User: What is the target, and where does the binder sit?

Expert: It is a portion of ZO-1, a scaffolding protein of tight junctions. The site combines a helical face, where hydrophobic side chains lie among acidic ones, with neighboring loops and strands. Every structure and binding outcome here is computed, not measured.

User: These are the sequences, each numbered sequentially rather than by an antibody scheme.

Target: GSHMRPSMKLVKFRKGDSVGLRLAGGNDVGIFVAGVLEDSPAAKEGLEEGDQILRVNNVDFTNIIREEAVLFLLDLPKGEEVTILAQKKKAAGGGLWFSDWL

Starting nanobody: QVQLQESGGGLVQAGGSLRLSCAASGSISTIISMGWYRQAPGKQREFVAISGIRRHKPAGSVKGRFTISRDNAKNTVYLQMNSLEPEDTAVYYCNVLNRSAKYWGQGTQVTVSA

A model of the two together, with the target as the first chain:
Amino acid sequence: GSHMRPSMKLVKFRKGDSVGLRLAGGNDVGIFVAGVLEDSPAAKEGLEEGDQILRVNNVDFTNIIREEAVLFLLDLPKGEEVTILAQKKKAAGGGLWFSDWL
Amino acid sequence: QVQLQESGGGLVQAGGSLRLSCAASGSISTIISMGWYRQAPGKQREFVAISGIRRHKPAGSVKGRFTISRDNAKNTVYLQMNSLEPEDTAVYYCNVLNRSAKYWGQGTQVTVSA
């Protein structure tokens, strides 16, 4: 079976009015956390700026476009459990794109 | 699971139009977005257009020529392709994202002759 590598995080929280995240990256470089709202459930569970998002629930964020990533996070209902597999990165993946706060 | 049925592809002369359709069935109550991608021979699959619950977005490369629309009552997404050019030749894939996973159709061939 698979197990998490040392740089990986599994973050679980319930969505409030928002997921409390801002994204960066693009279609060819991956989806990264550009910001986490202070005191949000995502922040309390350890999601950090610069982390690469690998999966949200069962959706592969390494093979998703930025438009789908945004719609997915915005359209999750309030109260939905959000499970994020993220990987801590030494340097942020460079893209020219940033989302609004989600 | 979500099943997808694509239709509307074919051969058309440059400057012409086609309308693609993709109907979703199965676990349709949790669908977040429906969209279109394409893959030309020897190229990577590229995004064409997406329709969410409240938002529609074409890719920049086809903006103004392709229009996505969605009939939520039929769980069907449409791609109206106008002013077709030979570089639009590709297999077009329907895509559905629900709250759990991403699903793909089998693809429909669009061929634009000069």
């Amino acid at each position: 079976g698979s197990h998490m590598r040392p740089s990986m995080k599994l973050v679980k929280f319930r969505k409030g009015d928002s997921v409390g995240l801002r994204l960066a990256g693009g279609n060819d470089v991956g989806i990264f956390v550009a910001g986490v709202l202070e005191d949000s459930p995502a922040a309390k569970e350890g999601l950090e700026e610069g982390d690469q998002i690998l999966r949200v629930n069962n959706v592969d964020f390494t093979n998703i476009i930025r438009e789908e990533a945004v719609l997915f996070l915005l359209d999750l209902p309030k109260g939905e459990e959000v499970t994020i597999l993220a990987q801590k990165k030494k340097a942020a993946g460079g893209g020219l794109w940033f989302s609004d706060w989600l | 699971q979500v099943q997808l049925q694509e239709s509307g592809g074919g051969l058309v002369q440059a400057g012409g139009s086609l309308r693609l359709s993709c109907a979703a069935s199965g676990s349709i109550s949790t669908i977040i977005s429906m969209g279109w991608y394409r893959q030309a021979p020897g190229k990577q699959r590229e995004f064409v257009a997406i329709s969410g619950i409240r938002r529609h977005k074409p890719a920049g490369s086809v903006k103004g020529r392709f229009t996505i629309s969605r009939d939520n009552a039929k769980n069907t997404v449409y791609l109206q392709m106008n002013s077709l050019e030979p570089e639009d030749t590709a297999v077009y894939y329907c895509n559905v994202l629900n709250r759990s996973a991403k699903y793909w159709g089998q693809g429909t061939q669009v061929t634009v002759s000069a």

Each round edits the parent, the best design so far. First comes Ile32Leu in the binder's CDR1, where isoleucine rests against the target's Phe72 and Asp75. Predict the consequence for target engagement.

Expert: Probably no change, so the parent stays. The variant has no reliable pose, leaving leucine's fit unknown.

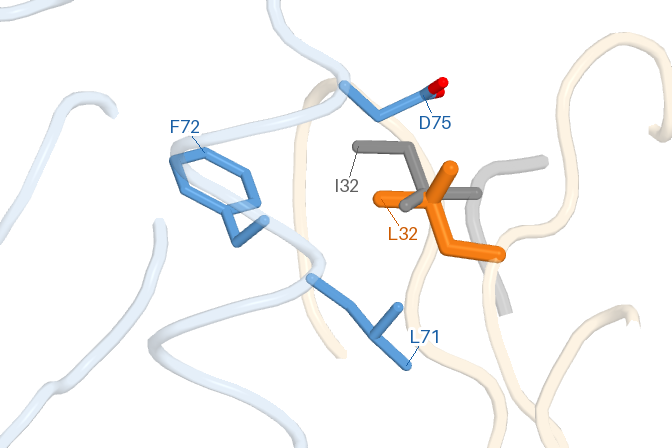
Ile32Leu beside target Leu71, Phe72 and Asp75, with the old side chain gray, the new one orange and target residues blue. These views use one predicted model apiece and draw its polar contacts as dashes; the description keeps to bonds found in a majority of the models.

User: In CDR3, Ser100 grazes the target's Asn58 and Val59. Any binding benefit from Ser100Leu?

Expert: No predicted benefit, no harm. Leucine only grazes the same residues, while binder Lys102 stops packing on target Glu68. The extra bulk seems to find nothing to fill, and serine stays.

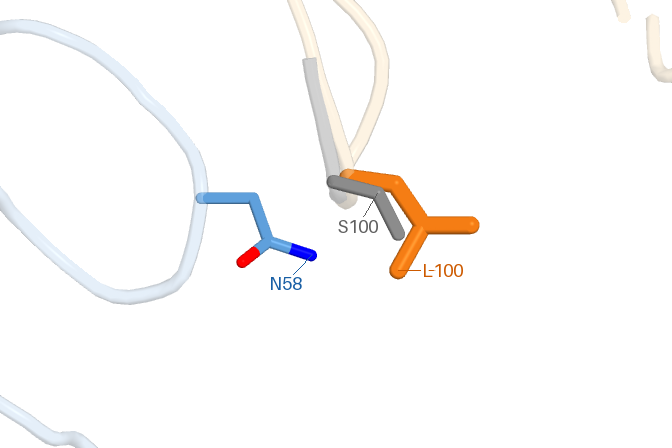
Ser100Leu beside target Asn58.

User: Next are Gly52Tyr in CDR2 and Asn98Trp in CDR3. The glycine lightly touches target Leu71, and the asparagine Val59 and Phe72. Determine whether binding rises.

Expert: No, predicted binding falls, and no dependable pose emerges. Two large rings may crowd the interface, though neither can be blamed individually.

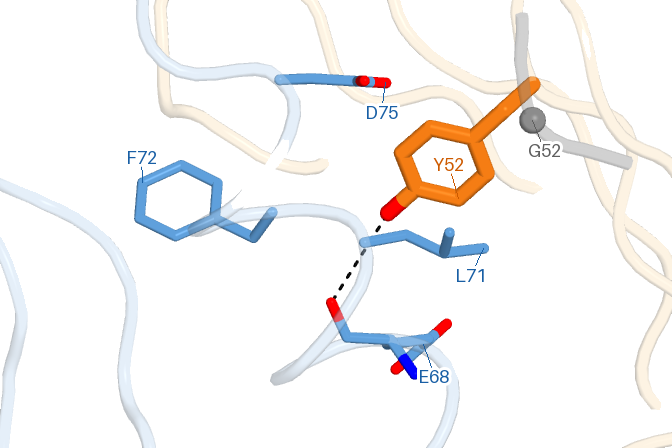
Gly52Tyr with target Glu68, Leu71, Phe72 and Asp75.

User: Ile50 in CDR2 packs against the target's Glu68 and Leu71. Would Ile50Pro make a stronger or weaker binder?

Expert: Weaker, by prediction, with an uncertain pose. Proline restricts the backbone and removes its amide hydrogen, which may disturb the binder's local shape.

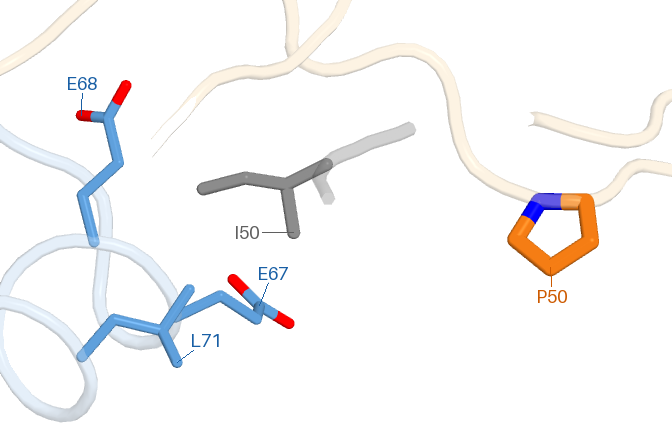
Ile50Pro laid onto the parent's pose, near target Glu67, Glu68 and Leu71.

User: What does Ile50Asp, replacing that same contact with Glu68 and Leu71, do to affinity?

Expert: It lowers predicted affinity, again without a trustworthy pose. A negative charge is plausibly unwelcome beside the target's Glu67 and Glu68.

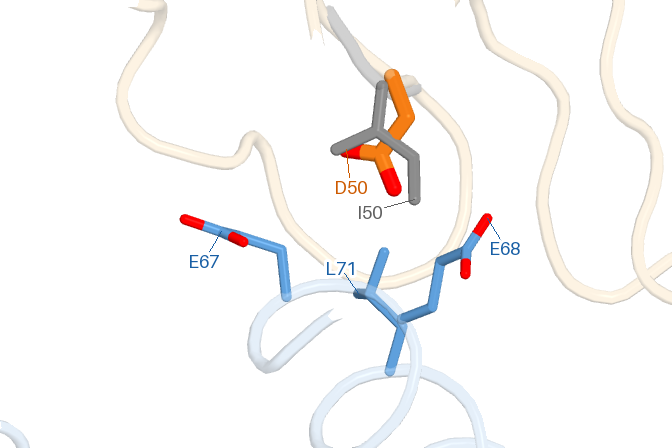
Ile50Asp laid onto the parent's pose, near target Glu67, Glu68 and Leu71.

User: Now Ile50Gln comes with Ile53Leu, also in CDR2. Ile50 still meets target Glu68 and Leu71, while Ile53 brushes Asp75. Does the pair render the binder less effective?

Expert: No, it is predicted to be about equally effective, so the parent stands. The pose shifts, with Gln50 against target Ile65 and Glu68, and Leu53 against Leu71. Binder Ser33 gains a hydrogen bond to Glu68, but Ile32, Phe47 and Lys102 each lose some packing. Gains and losses may cancel.

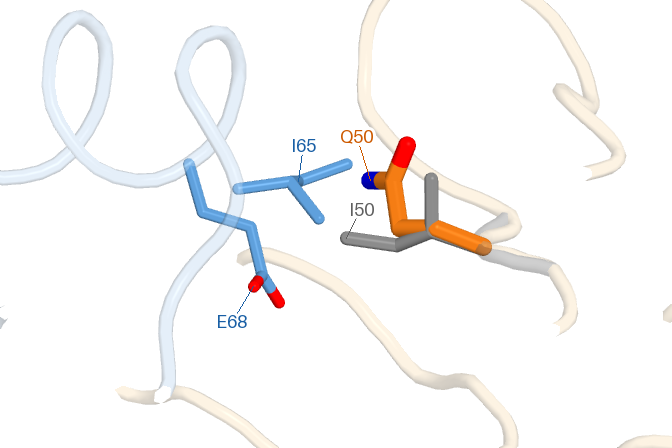
Ile50Gln near target Ile65 and Glu68, with the old binder laid onto the new pose.

User: Lys102 in CDR3 packs on target Glu68 and forms a salt bridge with it. Predict the consequence of Lys102Arg.

Expert: Probably much stronger engagement, and this becomes the parent. Arginine keeps the salt bridge as the pose shifts. Binder Ser33 now packs on and hydrogen-bonds to Glu68, Ile50 trades target Leu71 for Ile65, and Phe47 leaves Glu67. The charge is unchanged, so the likely advantage is geometry: arginine reaches farther, and its flat guanidinium group pairs well with a carboxylate.

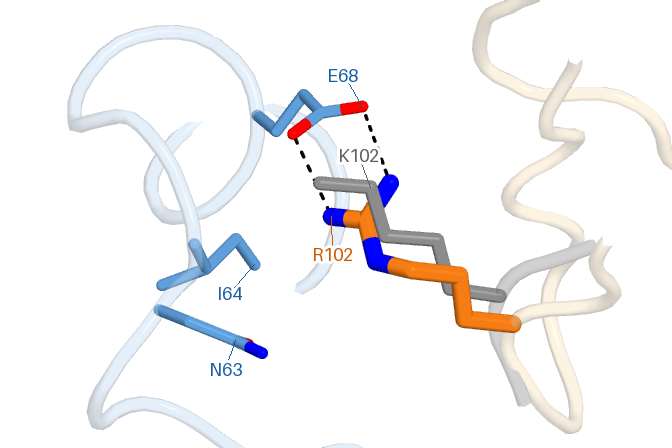
Lys102Arg with target Asn63, Ile64 and Glu68.

User: Binder Ile50 now lies against target Ile65 and Glu68. Any benefit from Ile50Arg?

Expert: None. It's a large predicted liability, with no reliable pose. Despite the nearby acids, arginine may simply be too long for this spot.

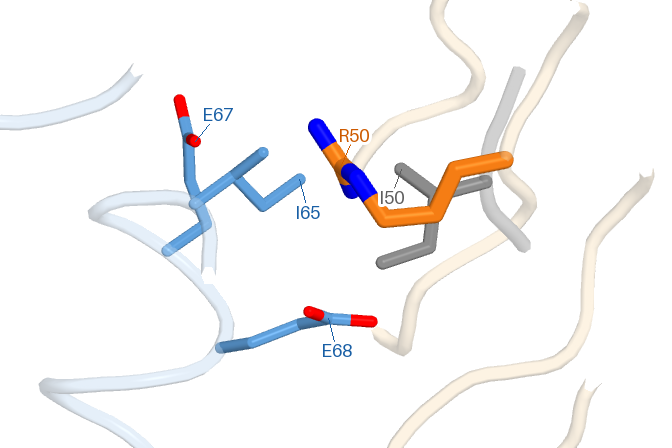
Ile50Arg with target Ile65, Glu67 and Glu68.

User: In CDR3, Leu97 packs on the target's Val59, Glu68 and Phe72, and Asn98 skims Phe72. Determine whether binding rises after Leu97Pro with Asn98Asp.

Expert: No, it falls steeply in the prediction, and the pose is unresolved. Proline could bend the loop away from the hydrophobic patch, and aspartate adds negative charge near an acidic surface. Either could be responsible.

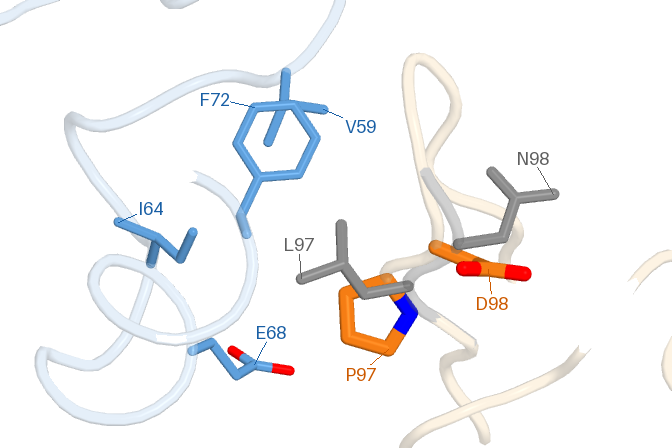
Leu97Pro and Asn98Asp laid onto the parent's pose, near target Val59, Ile64, Glu68 and Phe72.

User: Take Ile50Trp with Leu97Lys. Ile50 contacts target Ile65 and Glu68, and Leu97 contacts Val59, Glu68 and Phe72. Stronger or weaker?

Expert: Much weaker, as modelled, with no credible pose. Tryptophan may be too bulky, and lysine brings charge to a largely hydrophobic contact, but their effects can't be separated.

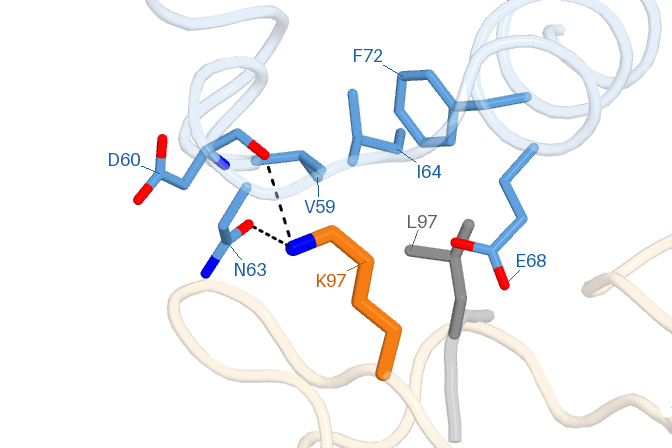
Leu97Lys with target Val59, Asp60, Asn63, Ile64, Glu68 and Phe72.

User: Asn95 in CDR3 only just reaches target Glu68. What does Asn95His do to affinity?

Expert: It sharply lowers computed affinity. Yet His95 and binder Tyr37 both hydrogen-bond to Glu68, Tyr37 packs on target Ile65, and Arg102 bonds to the backbone of target Asn63. Ser33 loses its packing on Glu68, but these contacts don't explain such a drop.

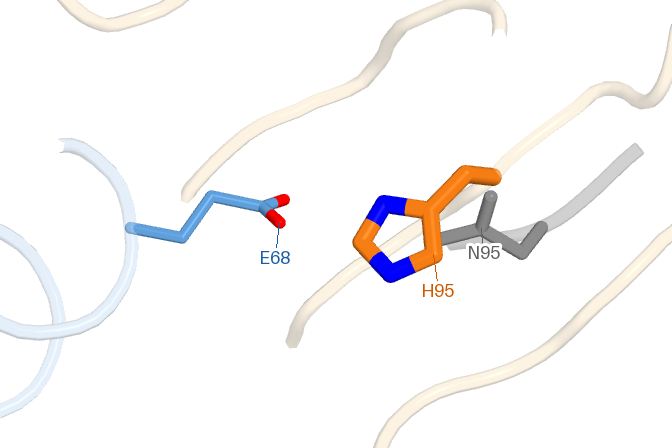
Asn95His beside target Glu68.

User: Back to Ile50, which sits on target Ile65 and Glu68. Does Ile50Leu make the binder less effective?

Expert: Yes, far less effective by prediction. The pose moves and leucine lies against Glu67 and Glu68. Binder Ser33 stops packing on Glu68, and Ile53 leaves Glu67 and Leu71. Since leucine fares badly while glutamine was tolerated alongside another edit, shape probably matters more here than hydrophobicity alone.

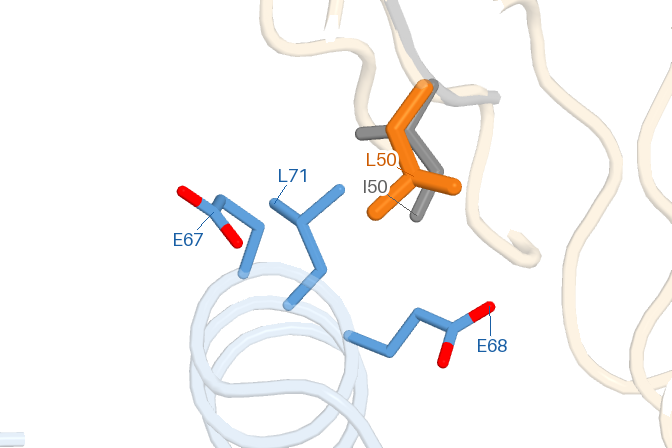
Ile50Leu near target Glu67, Glu68 and Leu71, with the old binder laid onto the new pose.

User: Ala101 in CDR3 makes glancing contact with target Asn58 and Val59. Predict the consequence of Ala101Asn.

Expert: Probably weaker engagement. Asparagine finds no stable partner, and binder Ile53 comes away from target Glu67 and Leu71. Binder Lys57 also moves away from the like-charged target Arg66, but any relief seems insufficient.

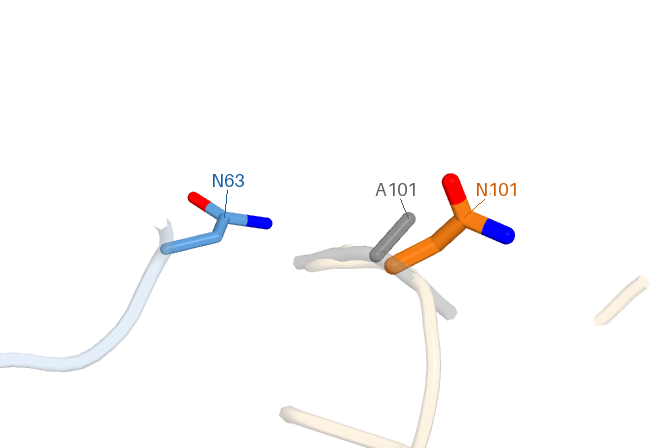
Ala101Asn near target Asn63, with the old binder laid onto the new pose.

User: Any binding benefit from Leu97Ile, where leucine covers target Val59, Glu68 and Phe72?

Expert: Yes, a predicted benefit, and it is carried forward. Isoleucine keeps Glu68 and Phe72 but releases Val59. Binder Ile32 gains target Leu76, Tyr37 takes over from Ser33 in packing on and hydrogen-bonding to Glu68, and Ile50 leaves Ile65. Branching closer to the backbone may let the surrounding residues settle better against the helix.

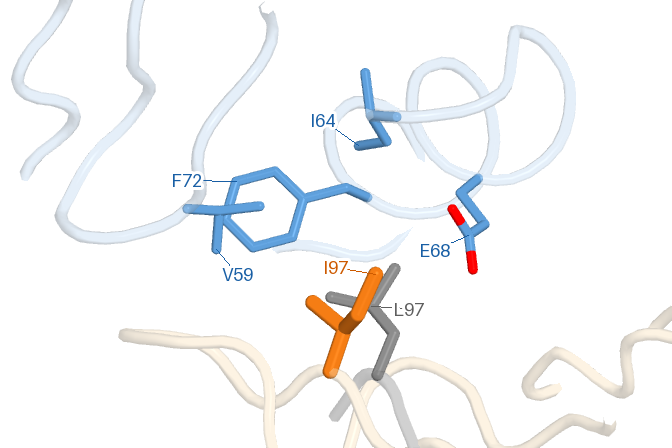
Leu97Ile with target Val59, Ile64, Glu68 and Phe72.

User: Next are Ile53Val and Arg99Gly. Ile53 packs on target Asp75. Arg99, in CDR3, lies against Leu76, Pro77 and Glu80, forms a salt bridge with Glu80, and hydrogen-bonds through its backbone to Asn57. Determine whether binding rises.

Expert: Yes, predicted binding rises, and both edits enter the parent. Valine only brushes Asp75, and glycine keeps just the backbone bond to Asn57. Lost contacts don't explain a gain. Smaller residues might ease strain, but neither edit can be credited alone.

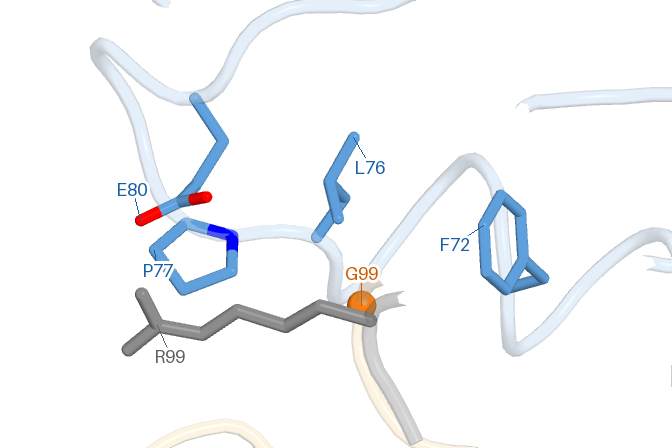
Arg99Gly with target Phe72, Leu76, Pro77 and Glu80.

User: Consider Ser33Leu in CDR1 with Gly99Arg. Ser33 grazes target Leu71, and Gly99 has its backbone bond to Asn57. Stronger or weaker?

Expert: Weaker, in the model. Leu33 packs on target Glu68, Leu71 and Phe72, and Arg99 regains its former contacts, salt bridge included. Binder Val53 gains target Asp75 and Ile97 gains Val59, while Ile32 loses Leu71. Leucine may crowd out its neighbor, or arginine may carry a cost. More contact evidently needn't mean a better prediction.

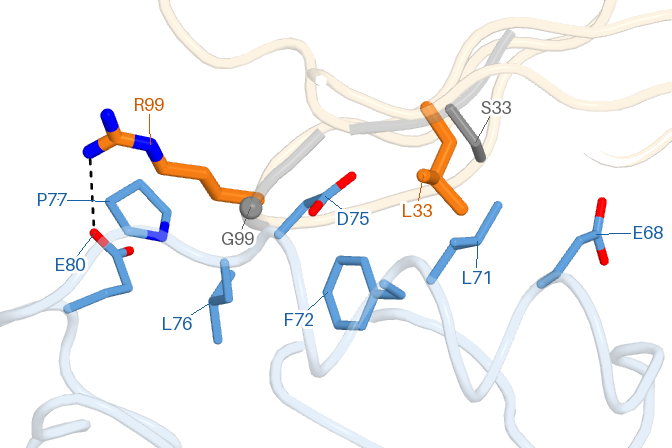
Ser33Leu and Gly99Arg with target Glu68, Leu71, Phe72, Asp75, Leu76, Pro77 and Glu80.

User: Binder Val53 lightly touches target Asp75, and Asn98 lightly touches Phe72. What do Val53Ile and Asn98Gln together do to affinity?

Expert: They greatly lower predicted affinity. Gln98 has no lasting contact. The pose shifts, giving binder Ile53 and Arg54 backbone hydrogen bonds to Asp75, and Tyr37 and Phe47 extra packing. Ile32, however, loses target Leu71, Asp75 and Leu76. That loss is a plausible cause, though which edit drives it is unclear.

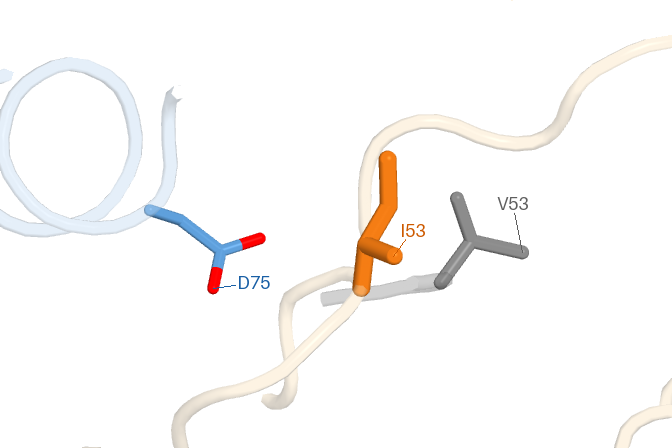
Val53Ile beside target Asp75, with the old binder laid onto the new pose.

User: Binder Gly52 sits just within reach of target Leu71. Does Gly52Ile make the binder less effective?

Expert: Yes, it is expected to be much less effective, and no convincing pose appears. As with tyrosine earlier, there may be no room for a bulky side chain, or the loop may need glycine's flexibility.

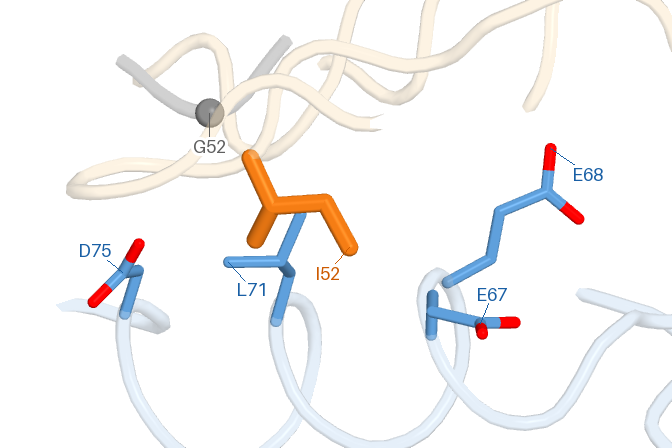
Gly52Ile laid onto the parent's pose, near target Glu67, Glu68, Leu71 and Asp75.

User: Which design is best overall?

Expert: The one carrying Ile53Val, Leu97Ile, Arg99Gly and Lys102Arg. It is predicted to bind far better than the start, with a confidently modelled interface.

Final nanobody: QVQLQESGGGLVQAGGSLRLSCAASGSISTIISMGWYRQAPGKQREFVAISGVRRHKPAGSVKGRFTISRDNAKNTVYLQMNSLEPEDTAVYYCNVINGSARYWGQGTQVTVSA

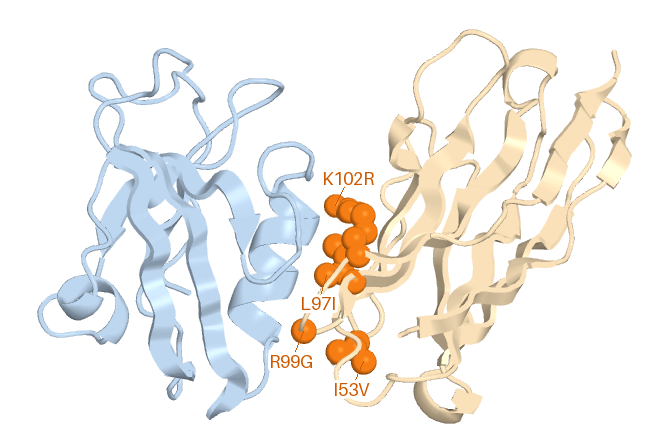
The whole final complex, with the target pale blue, the binder pale orange and side chains that differ from the start as orange spheres.

User: What does this target want from a binder?

Expert: The predictions favor a binder centered on the target's Glu68, with arginine at binder position 102 forming a salt bridge and framework Tyr37 supplying a hydrogen bond. Binder Arg54 pairs with target Asp75.

Around these, they favor compact, branched hydrophobic side chains. Binder Ile32 covers target Leu71, Phe72, Asp75 and Leu76, Ile50 meets Glu68 and Leu71, and Ile97 meets Glu68 and Phe72. Framework Phe47 adds packing on Ile65. At the edge, binder Gly99 and Ser100 use their backbones to hydrogen-bond to target Asn57 and Asn58. Glycine at 99 is favored together with valine at 53.

The predictions disfavor bulk at binder position 52, histidine at 95, asparagine at 101, and proline, charge or even leucine at 50. Proline or lysine at 97 and replacements of Asn98 also fare poorly, though only seen in paired edits. Overall, a close fit to the helix appears to matter more than added contacts.